A valine juts from a helix on the target, an HMA domain-containing protein from carrot (Daucus carota subsp. sativus), and the starting nanobody gathers its side chains around it. All structures and effects on binding described here come from computer predictions, not from measurements.

Target sequence: MLALYFNFVFTVLISSDSAQKIELKVNMKCQKCRTEVLKAVTKVPGVDHVSANVENEVVTIIGDVDPVLVTSKVRKAGKRAEIIGVGPARREN

Starting nanobody: QVQLQESGGGLVQPGGSLRLSCAASGSTSSIQYMGWYRQVPGKERELVATISRGGNTIFADSARGRFTISRGNAKNTVYLQMNNLKPEDTAVYYCWSLSIGGRATETWGQGTQVTVSS

Predicted complex (target, then binder):
Amino acid sequence: MLALYFNFVFTVLISSDSAQKIELKVNMKCQKCRTEVLKAVTKVPGVDHVSANVENEVVTIIGDVDPVLVTSKVRKAGKRAEIIGVGPARREN
Amino acid sequence: QVQLQESGGGLVQPGGSLRLSCAASGSTSSIQYMGWYRQVPGKERELVATISRGGNTIFADSARGRFTISRGNAKNTVYLQMNNLKPEDTAVYYCWSLSIGGRATETWGQGTQVTVSS
Repeated sequence: MLALYFNFVFTVLISSDSAQKIELKVNMKCQKCRTEVLKAVTKVPGVDHVSANVENEVVTIIGDVDPVLVTSKVRKAGKRAEIIGVGPARREN
Repeated sequence: QVQLQESGGGLVQPGGSLRLSCAASGSTSSIQYMGWYRQVPGKERELVATISRGGNTIFADSARGRFTISRGNAKNTVYLQMNNLKPEDTAVYYCWSLSIGGRATETWGQGTQVTVSS
């Protein structure tokens, strides 16, 4: 949903979703490695959005998805991955 | 900090059973998931089973139907009951936990060897 002007009202409405924001540190130094990670993550049911930043090696996943499951898929693709963030997909800011 | 201590590994014949135990100590109130991964030489660490604080479980396909996972009453201990063991279950088994607070933090045990062979 859109970024919102009414933090307290929209936080209540949006936080009723079970969507999570998951941040992984993944060893991906090249664009081919980045592509492999994105392919692995997008196969997980419930992923709404994924982005991968090669410079800081962070993959961000948003969706109704279990952090254990998505991380397992990245690791099965042969990438070292560390869970560094798990929280609600919507922040009050 | 969380520390994890595994026990229960060993040598067993095909078809046999083992029960792995893992006790968490330290900052355990923030642990939201506990479970087990395993590693076969030459391969990456793979999920075996996890259990959330609310009791939700996830199993790898290779474990489903043969393994069960549970937490102790205090929720600081996790158990993996492994039945009908096969040679392909031979691996180092690692206890694992995920703490969620400001940052998410994974903790790994030192590992316990499970060997299934005649």

Residues are numbered sequentially along each chain, not by an antibody scheme. The valine is target Val68, and the binder's Tyr33, Leu47, Thr50 and Trp96 lie against it. The binder's CDR3 loop runs along the target strand from Ile83 to Val86.

The first variant is Q32N, which shortens a CDR1 glutamine that has no lasting contact with the target. In the prediction, it seems to bind more strongly than the starting design. Asn32 makes no steady contact either, so the contacts do not explain the gain. Q32N is carried forward.

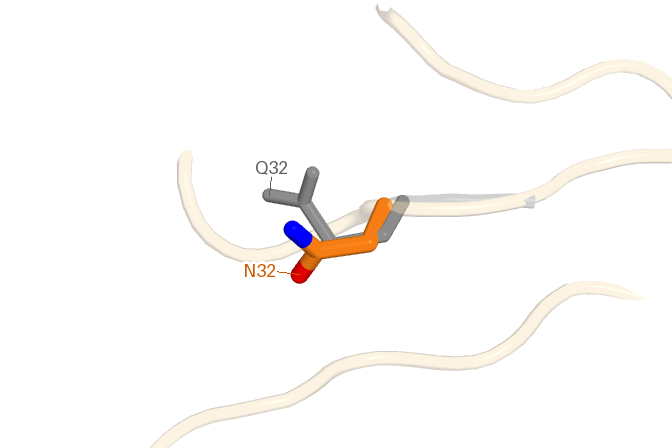
Q32N, with no target residue near enough to draw; in the close-ups the old side chain is gray, the new one orange and target residues blue. Each close-up shows one of several predicted models, with close polar atoms joined by dashes; the text goes by what most predictions agree on, which may be fewer bonds.

Y33I/I58L changes CDR1 Tyr33, which rests on target Asp66, Pro67 and Val68, and CDR2 Ile58, which rests on Asp66. Predicted affinity sinks far below the best design so far. No reliable complex emerges. Isoleucine may be unable to cover the surface that the tyrosine ring spans, but Leu58 could also be responsible.

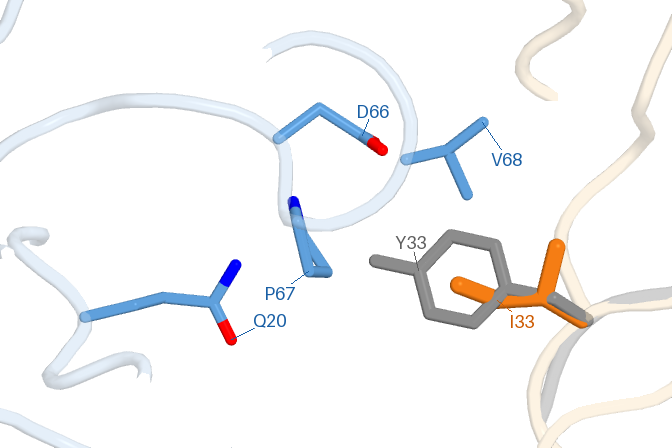
Y33I overlaid on the earlier pose, with target Asp66, Pro67 and Val68.

I100F/G101R enlarges neighboring CDR3 residues: Ile100 touches target Val86, while Gly101 has no steady partner. The pair is computed to be very unfavorable for binding, and the binder's placement becomes uncertain. A ring may crowd Val86, or the loop may need glycine's flexibility.

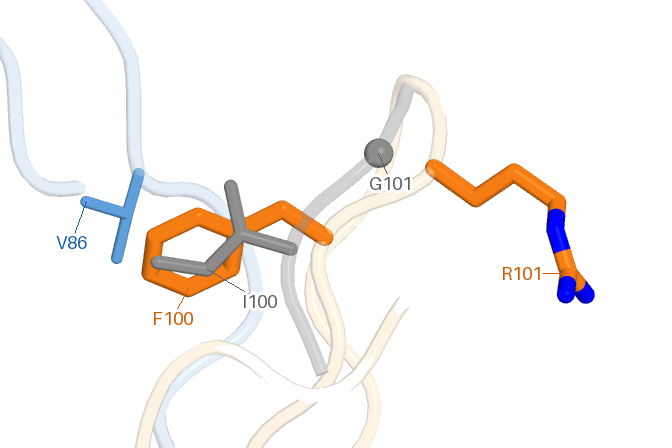
I100F/G101R, with target Val86.

Y33F/I58T removes the hydroxyl from Tyr33, beside target Asp66 to Val68, and puts a small polar residue in place of Ile58, against Asp66. The pair badly hurts predicted binding, leaving no dependable pose. Keeping a ring at position 33 is not enough here, though the lost hydroxyl and the new threonine cannot be judged separately.

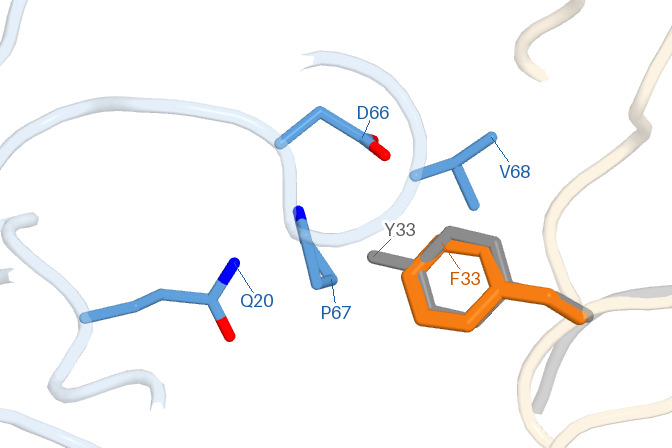
Y33F overlaid on the earlier pose, with target Asp66, Pro67 and Val68.

I58V/L98I trims Ile58, at target Asp66, and reshapes CDR3 Leu98, which lies on target Ile83. The modelled variant seems to bind far less strongly than the best design so far and has no convincing fit. Both changes preserve hydrophobicity, which suggests that length or branching matters at one or both positions.

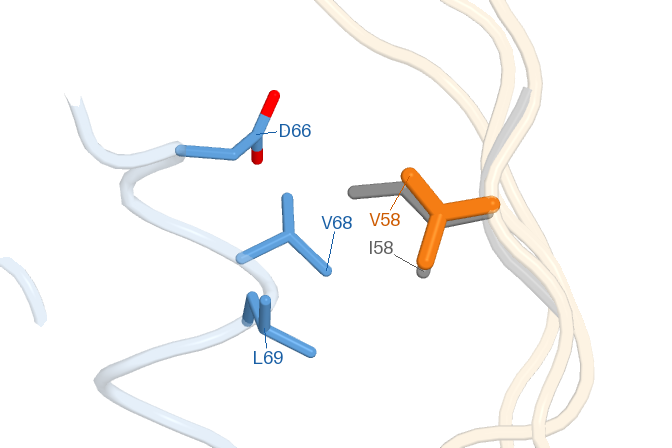
I58V overlaid on the earlier pose, with target Asp66, Val68 and Leu69.

L98Y/A104E changes Leu98, on target Ile83, and CDR3 Ala104, which packs along Ile83 to Gly85 and shares a backbone hydrogen bond with Ile84. Expected affinity drops steeply, and the prediction settles on no clear complex. A bulky ring or a charge could each fit poorly against this largely nonpolar stretch.

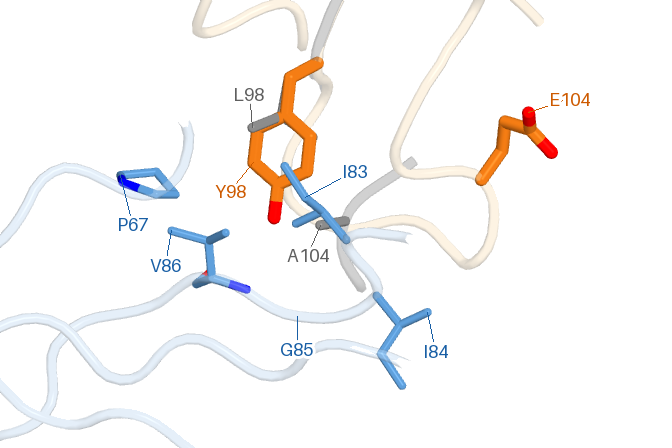
L98Y/A104E overlaid on the earlier pose, with target Pro67 and Ile83 to Val86.

I58N on its own replaces the isoleucine against target Asp66 with a polar amide. It is predicted to be strongly unfavorable for binding. Asparagine can in principle donate a hydrogen bond to aspartate, but no trustworthy pose appears. In this background, the design may depend on the isoleucine's packing.

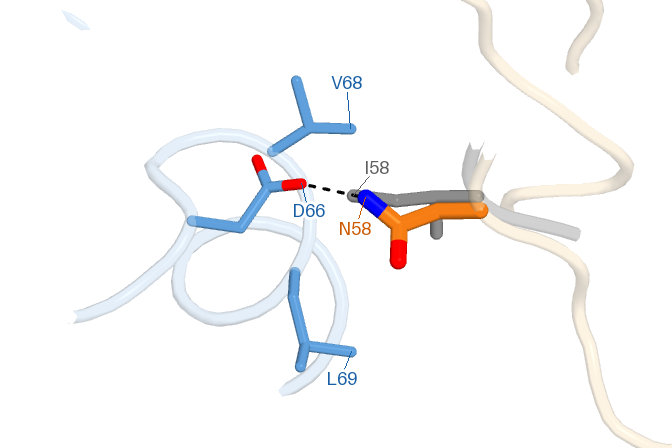
I58N, with target Asp66, Val68 and Leu69.

I100L moves the branch point of the CDR3 side chain that touches target Val86. The change hurts computed binding and is not kept. Leu100 still packs against Val86, so the contacts offer no clear reason for the loss.

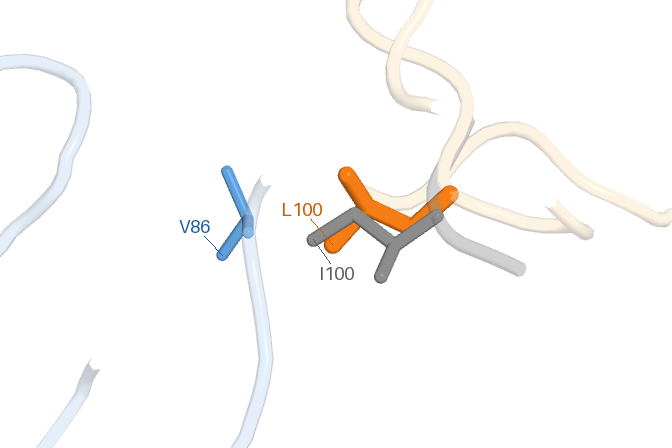
I100L, with target Val86.

I58N/I100L/A104M combines those changes, at target Asp66 and Val86, with a longer side chain in place of Ala104, along Ile83 to Gly85. Predicted binding appears far weaker than for the best design so far, with no credible pose. I58N alone has the same result, so methionine evidently fails to rescue it but cannot itself be blamed.

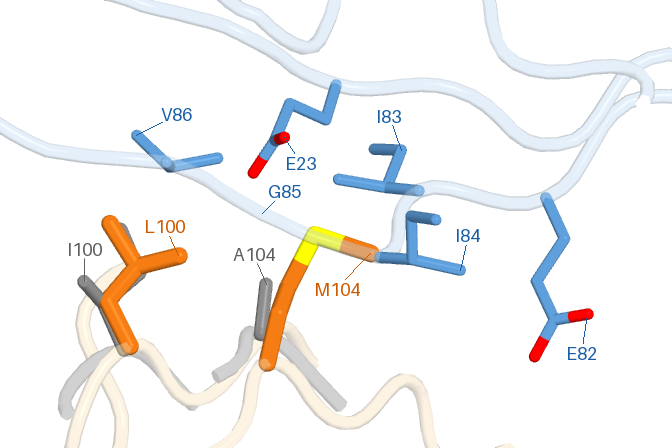
A104M and I100L overlaid on the earlier pose, with target Glu82 to Val86.

E106Y replaces CDR3 Glu106, which forms a salt bridge with target Arg75, hydrogen-bonds to the backbone of Ile83 and packs against that residue. Modelled affinity falls far below the best design so far, and the complex is no longer placed with confidence. The likely reason is that tyrosine adds bulk while removing the negative charge that pairs with Arg75.

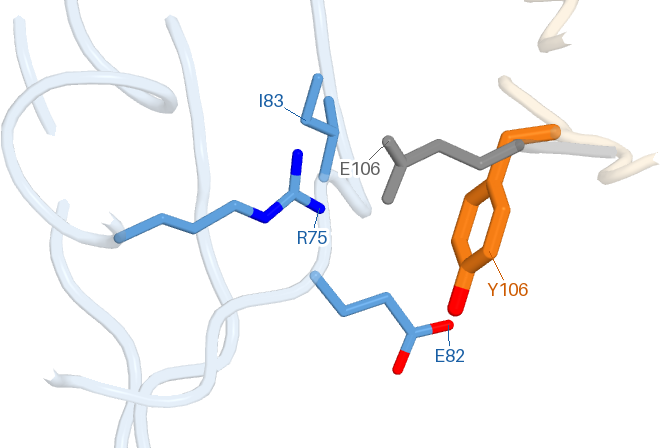
E106Y overlaid on the earlier pose, with target Arg75, Glu82 and Ile83.

I58Y/G101E puts a ring in place of Ile58, at target Asp66, and an acid in place of Gly101, which has no regular target contact. The pair is highly unfavorable for predicted binding and yields no reliable arrangement. Crowding near Asp66 and a less flexible CDR3 are both possible causes.

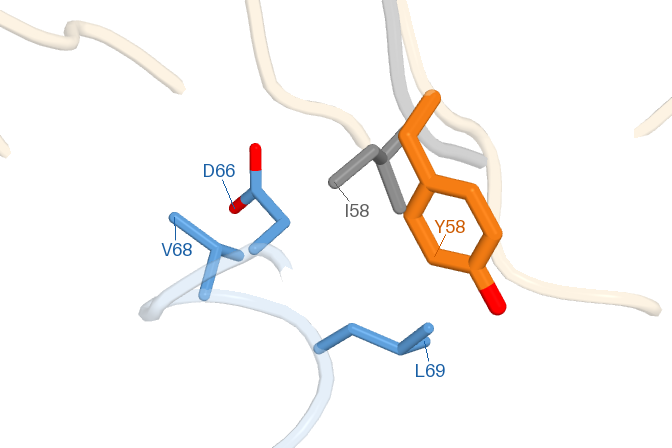
I58Y overlaid on the earlier pose, with target Asp66, Val68 and Leu69.

I58N/A104P again puts an amide in place of Ile58, at target Asp66, and introduces proline at Ala104, which lies along Ile83 to Gly85 with a backbone hydrogen bond to Ile84. The pair helps predicted binding, and both changes are kept. Asn58 now hydrogen-bonds to Asp66. Pro104 packs from Ile83 through Val86, without the backbone bond.

Contacts also shift elsewhere. Binder Glu106 loses its hydrogen bond to Ile83, while in the framework Tyr37 gains a hydrogen bond to target Arg75, Glu44 a salt bridge with Arg80, and Glu46 a salt bridge with Lys76. Since I58N alone fares badly, proline makes the difference in this pair, perhaps by stiffening CDR3 and letting the binder settle slightly differently.

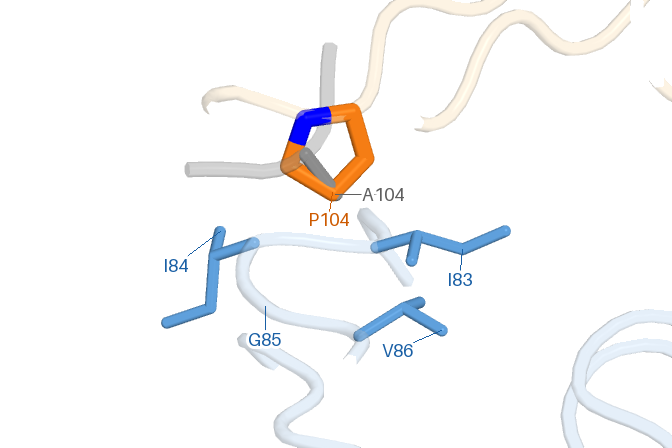
A104P, with target Ile83, Ile84, Gly85 and Val86.

N56S/I100L shortens CDR2 Asn56, which has no steady target contact, and revisits Ile100, against target Val86. By the prediction, this variant seems to bind more strongly than the best design so far, and takes its place. Ser56 forms no lasting contact and Leu100 stays on Val86, so the contacts leave the gain unexplained. I100L is unfavorable alone in the earlier background, so either Ser56 or the intervening changes may account for the reversal.

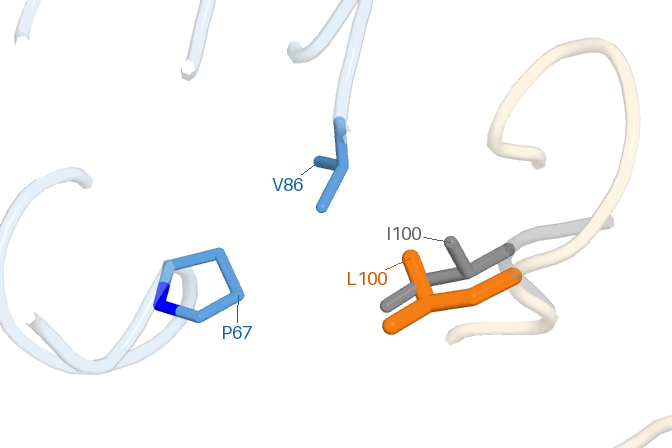
I100L, with target Pro67 and Val86.

Y33I/L98Y changes Tyr33, which now hydrogen-bonds to target Asp66 and packs on Val68, and Leu98, still on Ile83. Computed affinity sinks a long way, and no well-defined pose remains. Isoleucine cannot supply that hydrogen bond, and tyrosine may be too large beside Ile83. Each change also appears in an earlier pair that fares badly, but neither is tested alone.

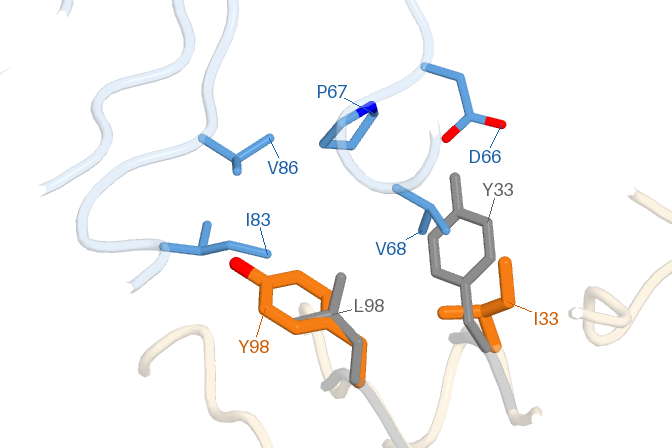
Y33I/L98Y overlaid on the earlier pose, with target Asp66, Pro67, Val68, Ile83 and Val86.

T50A/R53K/N58R reworks CDR2, where Thr50 packs on target Val68, Arg53 has no steady contact and Asn58 hydrogen-bonds to Asp66. The set is favorable for predicted binding and is carried forward. Arg58 forms a salt bridge with Asp66 and lies against Asp66, Val68 and Leu69. Ala50 only grazes Val68, and Lys53 finds no regular partner. Binder Leu47 picks up packing on Val68, while Tyr33 loses its hydrogen bond to Asp66.

Arginine plausibly suits this spot because it offers a charged tip to the aspartate and a long aliphatic stem to the nonpolar residues beside it. The changes arrive together, however, so none can take sole credit.

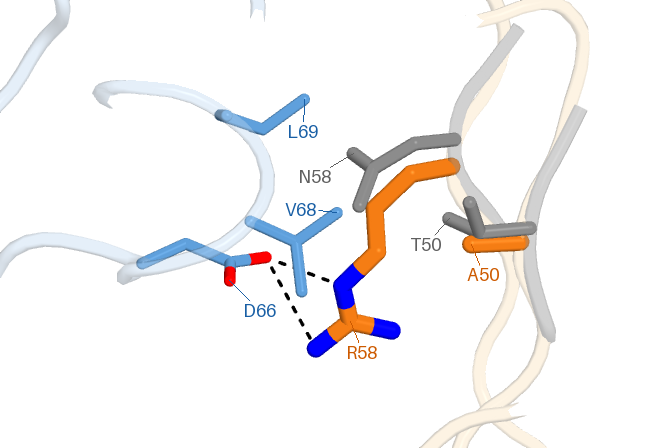
N58R and T50A, with target Asp66, Val68 and Leu69.

R58M/L100W removes the charge of Arg58, which pairs with target Asp66 and lies on Val68 and Leu69, and enlarges Leu100, on Val86. The pair hurts modelled binding and is not kept. Met58 retains the packing on Val68 and Leu69 but loses Asp66, while Trp100 touches Pro67 as well as Val86. Binder Tyr33 regains contact with Asp66, including a hydrogen bond, and Leu47 comes off Val68. The lost salt bridge may outweigh the added contacts, though tryptophan could also be at fault.

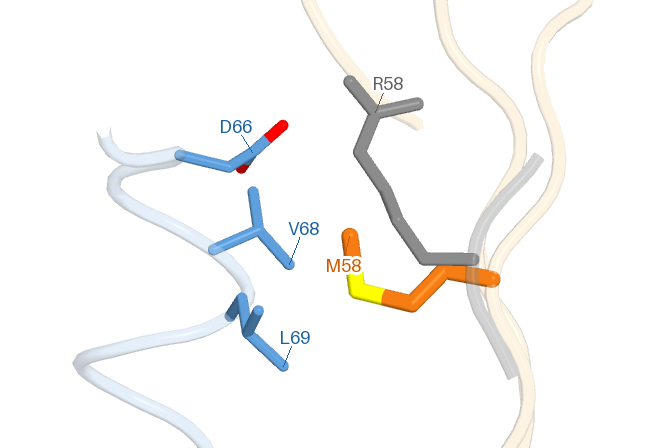
R58M, with target Asp66, Val68 and Leu69.

The best design overall carries Q32N/T50A/R53K/N56S/I58R/I100L/A104P. It has a confidently modelled interface and is predicted to bind far better than the start.

Final nanobody: QVQLQESGGGLVQPGGSLRLSCAASGSTSSINYMGWYRQVPGKERELVAAISKGGSTRFADSARGRFTISRGNAKNTVYLQMNNLKPEDTAVYYCWSLSLGGRPTETWGQGTQVTVSS

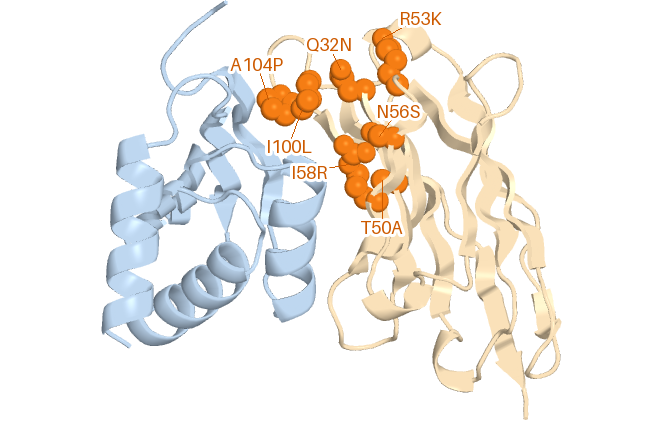
The final complex, with the target pale blue, the binder pale orange and the side chains that differ from the start as orange spheres.

On the target's helix, the predictions favor nonpolar cover for Val68, supplied by binder Tyr33, Leu47 and Trp96. At binder position 58 they favor a long, positively charged side chain that can reach Asp66 while lying across Val68 and Leu69. Along the target strand from Ile83 to Val86, they favor compact nonpolar residues: leucine at 98, leucine or isoleucine at 100 depending on the background, and proline at 104.

The target's basic residues are best met by acidic and polar partners, with binder Glu106 and Tyr37 at Arg75, Glu46 at Lys76, and Glu44 resting against Gly78 to Arg80. The clearest thing to avoid is trading Glu106's charge for an aromatic ring. The predictions also disfavor variants that replace Tyr33 or Gly101, or put rings at 98 or 100, although that evidence comes only from combined changes. Background matters as well: Asn58 and Leu100 each lower predicted binding when tried alone, yet each later forms part of an improved design.